The target, a DUF7674 domain-containing protein from Streptomyces, was represented by this sequence: MSTPTWWSELLGASQVLAESDREEVREWRNKPDGEDLVVPTERDEDDVPPLTARLGLLAGAFCKNVPAMPSEERRRVLGVLERIMATESHEDRTAVGTGFLEPLLMAWDEGFDLRLIWGELGRESRSFCLALNEFWGVESPDWMRGE

The starting design, a 63-residue minibinder, had this sequence: NEEETEEGSSSKKKRRRDREKLLEEFAKEVIEESEEELPEEEIADKAQLKLFDKFWEFPQKKN

Computed backbone of the complex, before any changes:
């Protein structure tokens, strides 16, 4: 899975996310079982973790940092996600949906206060989260349904 | 102020268990479909994408 064209837009929205991705990519490239002192022949931009794994790590970093994150930065990140959900291909929408939005709901299941950012999610992102709750048989609370 | 009900907490724990079970089933499919051994990370990624093919077949409330 190659890096999508919107990847730099997403990382550009938040230094916290950009730093998290850089560290993950660095650890991925330094895995000792891959190469014994041999320079990777195809290491360039394709030597990265799978896209959904990168997105999932970003979602975790996002949730962890929401309480201290400036609201403008929060809205930038969520705005990029909304643009992708609204205007990009089915493949890209699927990646963001399962790689970032689904982890937000999983974090909610574990105690993350999703209310902090629910109103800042766009219509397509919120609709996707509601559909995911229905798919898994989890009741959406009134504050999710009110918008 | 909202106290999570027993039913609500049970549904969320069930979501996690059901998702894990379904991902394990898809991971087996990915392994069986592959002619080569894949890294665990790639197997997991492909399994997650297979799960979402199933999600997209689920009726959506968008009309």

The site ran from W28, P50 and T52 of the target, across its helical residues between H90 and E110, to a hydrophobic patch formed by F128, L132, F135 and W136. From its first helix, the binder paired R15, R16 and R19 with the target's acidic D109, E110 and E102, respectively. From its second, D45 and Q48 hydrogen-bonded to target threonines, while F52, F55, W56 and F58 covered the hydrophobic patch and its surroundings. All structures and binding effects described here were computed, not measured. Each design was built from and compared with the reference, meaning the best sequence up to that point. Substitutions always refer to the binder.

Once R15K+L22R was in the starting sequence, predicted affinity was much lower. R15 had formed a salt bridge with target D109 and a hydrogen bond with N133, while L22 had rested against target W136. The variant could not be placed reliably, so the cost of lysine's shorter reach could not be separated from that of a new charge beside the tryptophan.

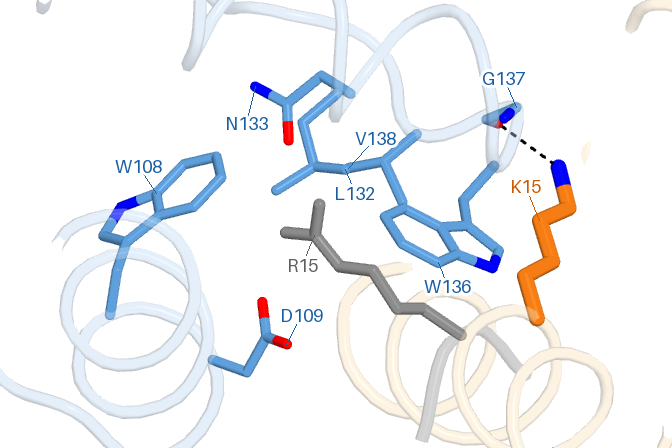
R15K near target D109, N133 and W136, with the old side chain in gray, the new one in orange and target residues in blue. These views use one predicted model apiece and draw its polar contacts as dashes; the description keeps to bonds found in a majority of the models.

For D18L+W56Y+K61E, the computed result was weaker binding. Leucine 18 still touched target W136, and position 61 had no lasting contact in either form. Tyrosine 56 kept the hydrogen bond to target T94 and the contact with H90 but no longer reached F128, suggesting that the smaller ring covered this surface less well.

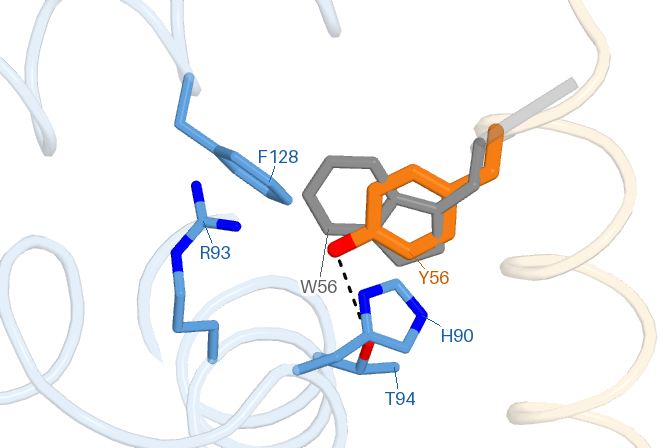
W56Y beside target H90, T94 and F128.

Against the target, R15A+F58L made for a much worse predicted binder. No dependable complex emerged. Alanine could not have supplied the polar bonds of R15, and leucine offered less surface than the ring that had lain against target E134 and F135, so either loss may have contributed.

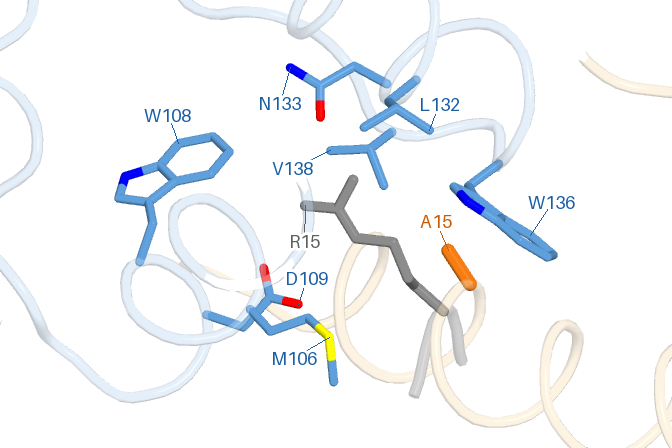
R15A with target D109, N133 and W136.

With R16E+W56Y in the sequence, modelled affinity fell sharply, and the binder's position became uncertain. R16 had paired with target E110, where a glutamate would face a like charge. Since an earlier design containing W56Y had kept a defined interface, the charge reversal was the likelier cause.

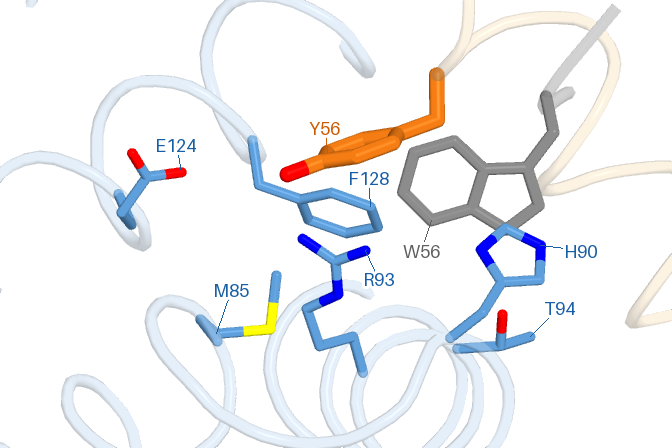
W56Y among target H90, R93, T94 and F128.

The calculation for Q48K+K54Y+F58W gave essentially unaltered binding, and the reference was retained. Position 48 exchanged hydrogen bonding with target T98 for hydrogen bonding with T52. Tyrosine 54 stayed against target F135, and tryptophan 58 against E134 and F135, so the larger side chains found no new partners.

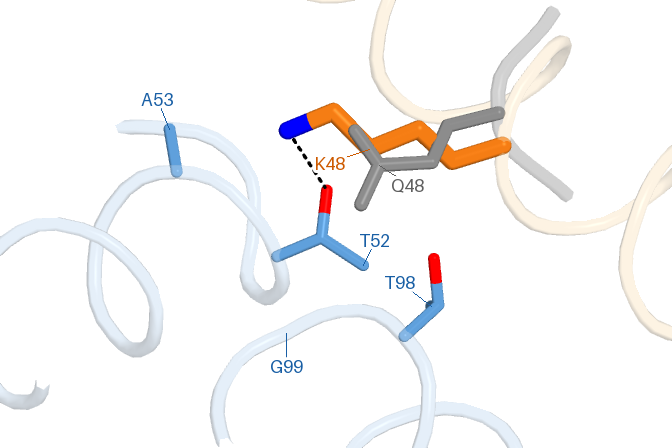
Q48K near target T52 and T98.

K12E+R15I+F55R was predicted to make a far poorer binder, with no trustworthy placement on the target. The substitutions put an acid where K12 had met target W108 and D109, removed the R15 salt bridge, and introduced a charge where F55 had nestled among target F128, A131, L132 and F135. Each was a plausible liability.

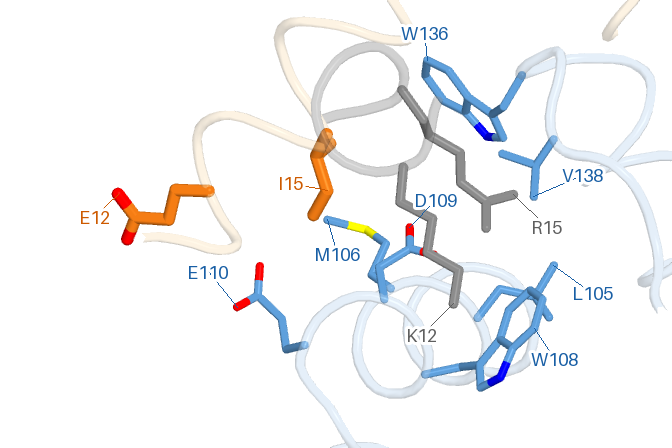
R15I+K12E beside target W108, D109 and W136.

After K12H+R19N+F58I was introduced, expected affinity was lower. Histidine 12 added a hydrogen bond to target D109. However, asparagine 19 reduced the salt bridge with target E102 to a hydrogen bond and lost M106, while isoleucine 58 lost target E134. The shorter side chains apparently gave up more than the histidine gained.

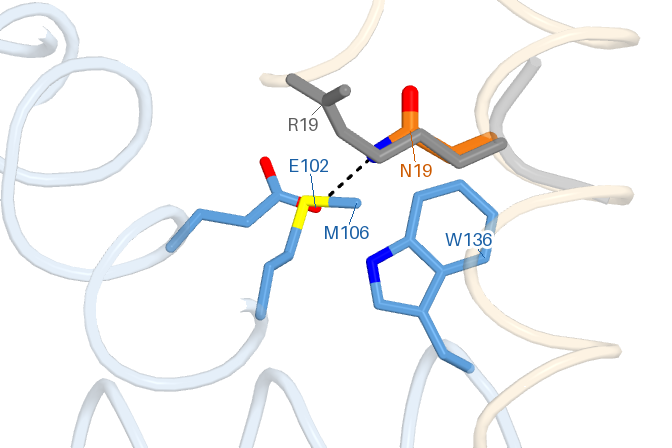
R19N with target E102, M106 and W136.

Binding computed for F55Y+F58W was weaker. Tyrosine 55 gained hydrogen bonds to target E102 and W136 but left A131, and tryptophan 58 touched only target F135. Nearby, binder Q48 lost a hydrogen bond to target T98, and binder F52 lost target G97 and L132. Accommodating the new hydroxyl may have disturbed the neighboring side chains.

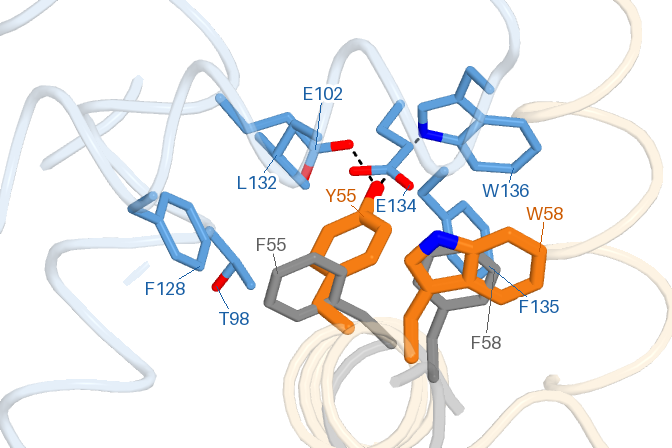
F55Y+F58W among target E102, L132, F135 and W136.

L22Y+D45E+P59H made for a much better predicted binder and became the reference. Glutamate 45 preserved the hydrogen bonds to the side chain and backbone of target T52 and now also lay against that residue, as its extra methylene might allow. Tyrosine 22 offered target W136 an aromatic partner, while histidine 59 only grazed target A131. The contacts changed little for so large a gain, and no single substitution could be credited.

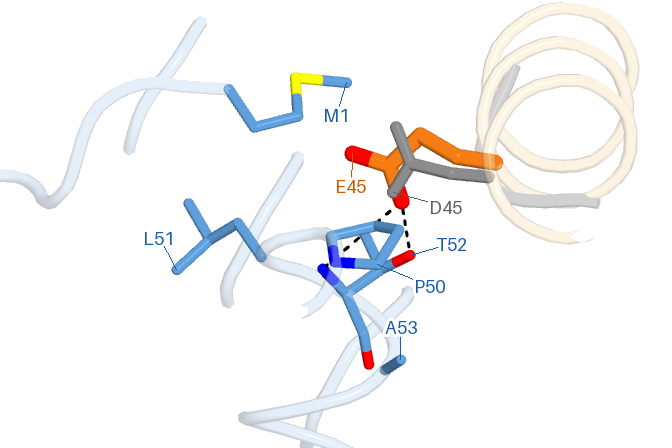
D45E beside target P50, L51 and T52.

Once R19F+L49F+K62Q was added to this new reference, predicted affinity dropped. Phenylalanine 49 settled against target M1, E91, T94 and A95, but the salt bridges from binder R19 to target E102 and from binder K62 to target E134 disappeared. Binder E45 and Q48 also lost some hydrogen bonding. The added hydrophobic contact seemingly did not repay these polar losses.

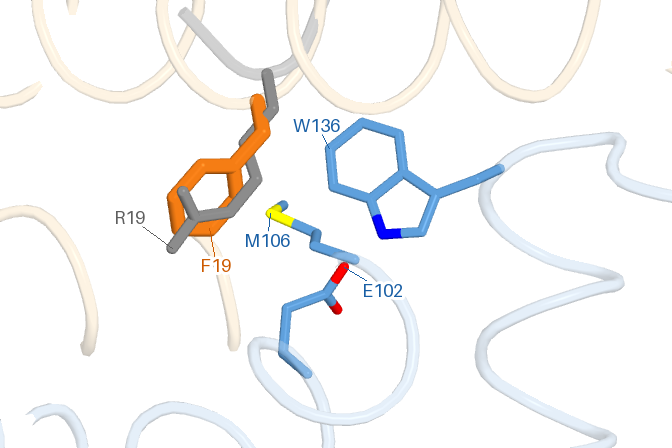
R19F near target E102, M106 and W136.

For R15M+E41Y+E45F, computed binding was far weaker, and no reliable arrangement was found. In the reference, R15 had paired with target D109, E41 with target K31, and E45 had hydrogen-bonded to target T52. Removing charged anchors from both helices at once probably explained the decline.

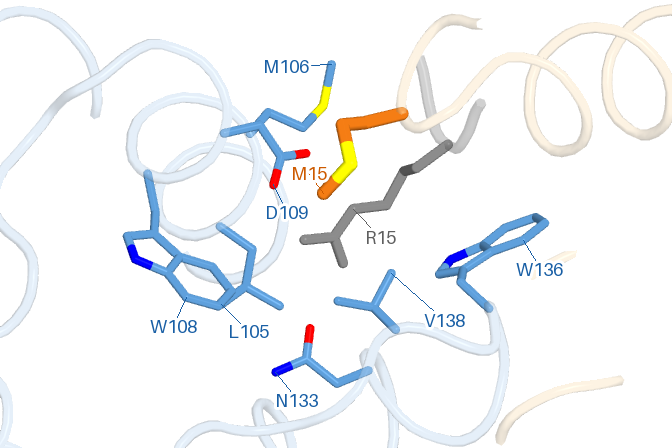
R15M among target D109, N133, W136 and V138.

Against the target, S11D+R15K yielded a much worse modelled binder. Aspartate 11 made no persistent contact. Lysine 15 bonded to the backbone of target G137 and gave up D109, N133 and W136, while binder D18 also lost target W136. Positive charge alone thus appeared insufficient at position 15, where arginine's branched guanidinium had engaged the acid and the amide together.

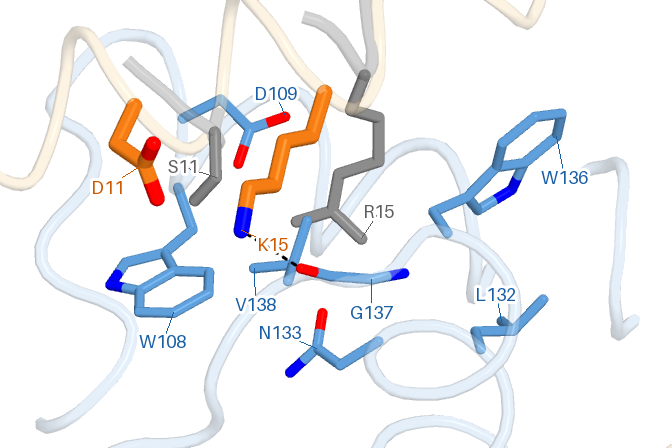
R15K+S11D with target D109, N133, G137 and V138.

With R15L+E45K+Q48R in place, expected affinity was greatly reduced. The complex was too uncertain for new contacts to be assigned. Leucine lacked the polar end of R15, and the new basic side chains may have disrupted the hydrogen bonds that E45 and Q48 had made around target T52 and T98.

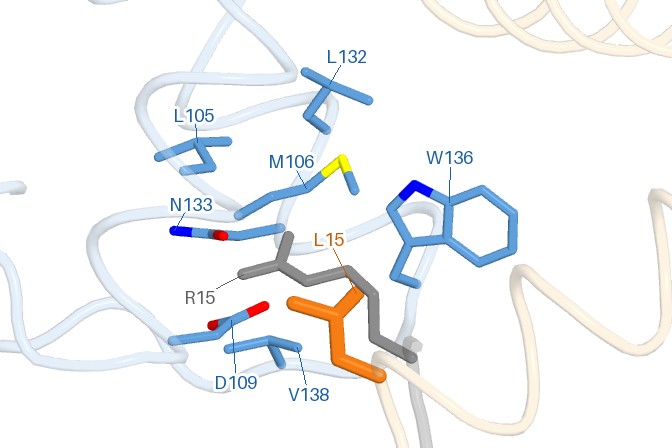
R15L near target M106, D109, N133 and W136.

The prediction for R19H+E45V+K54L was much weaker binding. Histidine 19 hydrogen-bonded to target E102 without forming a salt bridge, and valine 45 kept target P50 but lost T52 altogether. Leucine 54 remained against target F135, while binder K12 parted from target W108 and D109. Weakened polar attachment on both helices was a likely cause.

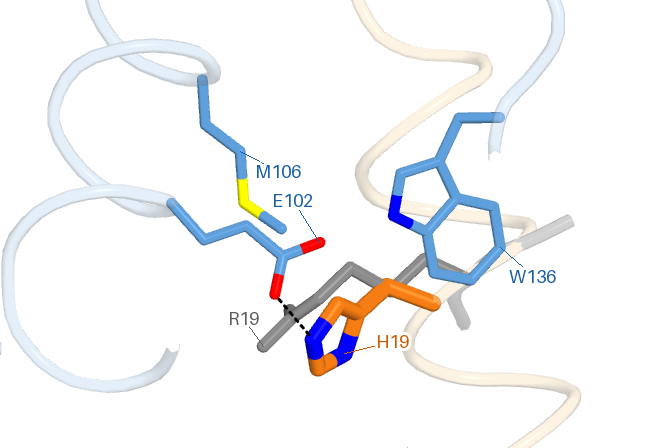
R19H beside target E102, M106 and W136.

K12A+F55L+F58D made for a far worse predicted binder, whose position could not be established. Alanine removed most of the side chain that had met target W108 and D109. The other substitutions stripped aromatic rings from around target F135, and aspartate 58 may additionally have been repelled by target E134.

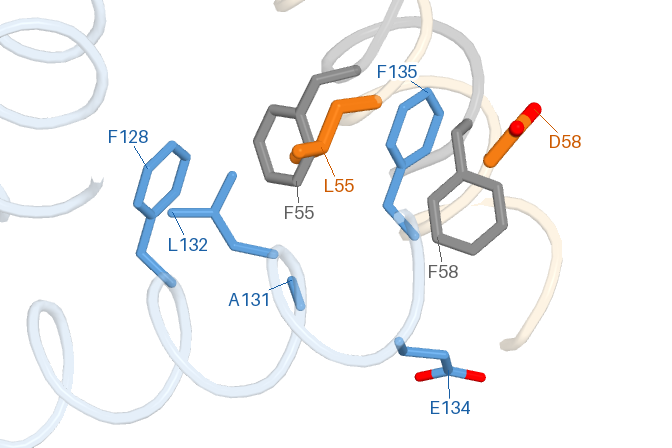
F55L+F58D with target F128, L132, E134 and F135.

Once E45K+F58L was in the sequence, modelled affinity was much lower. Lysine 45 left target P50 and T52 for a salt bridge with E91, and binder E41 lost target W28 and P50. Leucine 58 kept target F135 but not E134. The new ion pair seemed a poor exchange for the original seating of the second helix.

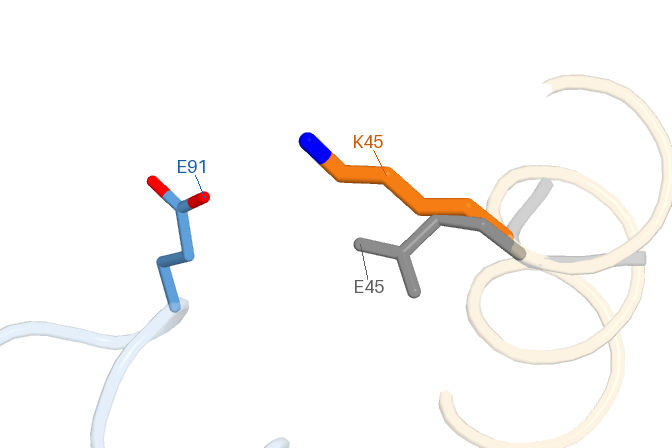
E45K and target E91, with the old binder superimposed on the new pose.

For Q48K+F58W, the computed result was tighter binding, and both substitutions were carried into the reference. Lysine 48 hydrogen-bonded to target T52 and lay along T52 and T98, although the hydrogen bonds to T98 were gone. Tryptophan 58 reached target A131 as well as E134 and F135. The same pair had made no clear difference alongside K54Y in the starting design, so its value probably depended on the surrounding sequence.

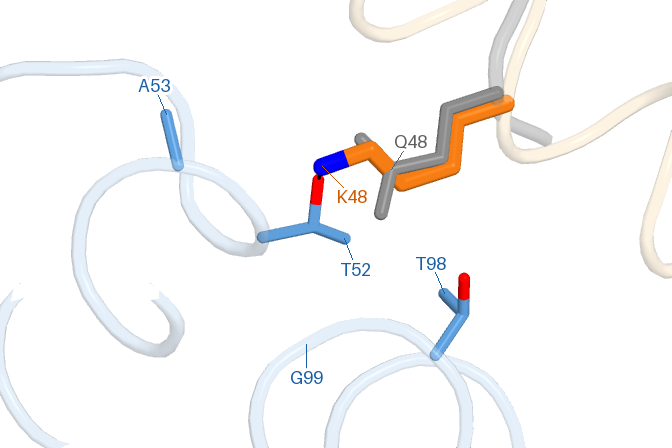
Q48K among target T52, A53, T98 and G99.

Relative to that reference, E45Y+F55W+W56L was predicted to make a much poorer binder. Tyrosine 45 stayed against target P50 and T52 but lost the hydrogen bonds to target L51 and T52, and binder K48 lost its contacts too. Tryptophan 55 no longer touched target A131, while leucine 56 held none of target H90, T94 or F128. Losses along much of the second helix presumably acted together.

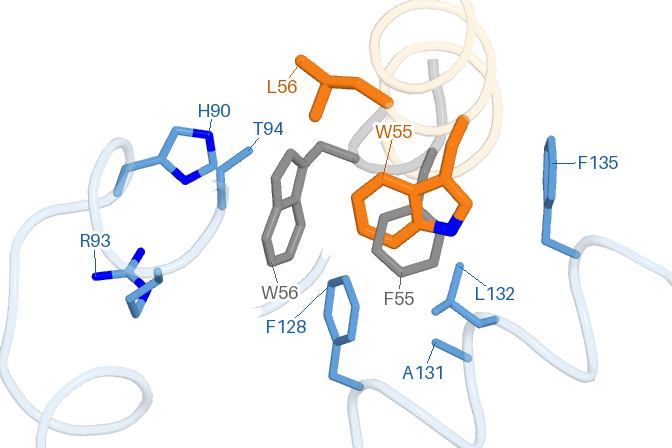
F55W+W56L near target H90, T94, F128 and F135.

After R15A+D18E+P39T was introduced, predicted affinity was lower. Alanine 15 retained only target W136, which glutamate 18 also touched, and loop position 39 remained without a stable contact. Binder R16 picked up a salt bridge with target D109, which may have partly offset the missing arginine.

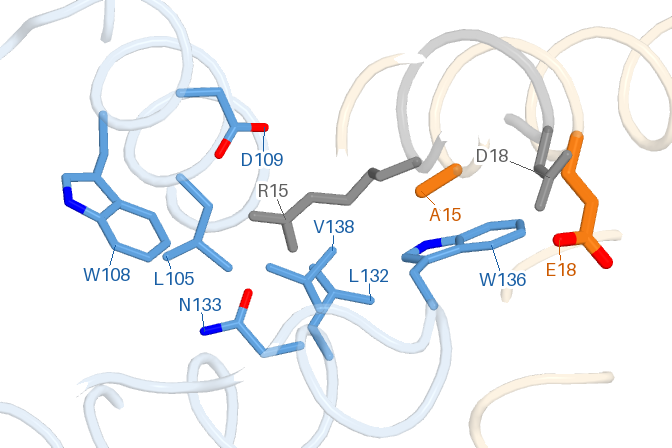
R15A+D18E beside target D109, N133 and W136.

The best design overall carried L22Y+D45E+Q48K+F58W+P59H and was predicted to bind far better than the starting design, with a confidently modelled interface. Its sequence was: NEEETEEGSSSKKKRRRDREKYLEEFAKEVIEESEEELPEEEIAEKAKLKLFDKFWEWHQKKN

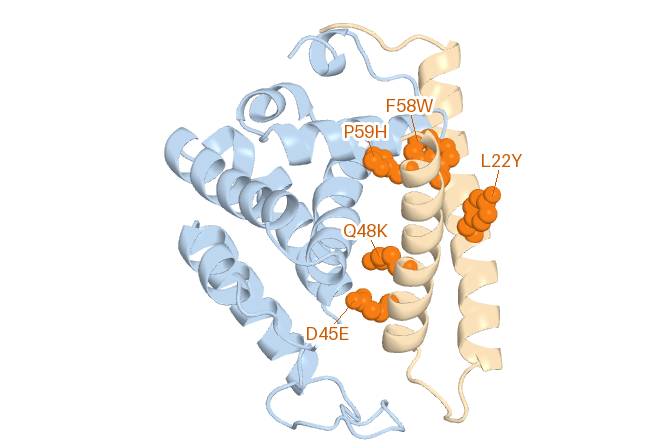
The final complex, with the target in pale blue, the binder in pale orange and the side chains that differ from the start as orange spheres.

Taken together, the predictions favored a basic first helix facing the target's acids: R15 for target D109 and N133, R16 for target E110, and R19 for target E102. Every design that replaced one of these arginines fared worse, even with lysine at position 15, although each also carried other substitutions. Around them, binder K12 lay against target W108 and D109, and binder D18 and Y22 against target W136.

On the second helix, the predictions favored glutamate at position 45, able to accept hydrogen bonds from the target's backbone at L51 and T52, accompanied by lysine at 48. They also favored an aromatic face, with phenylalanine at 55 in the hydrophobic patch and tryptophans at 56 and 58 reaching toward target H90 and F135, respectively. Binder L51 and F52 completed this surface but were never varied, and binder K62 paired with target E134. The changes to avoid, on this computed evidence, were acids facing target D109, E110 or E134, a basic or hydrophobic residue at 45, any of the tested replacements for F55, smaller side chains at 56 or 58, and new contacts gained at the expense of the arginine salt bridges or the hydrogen bonds of E45.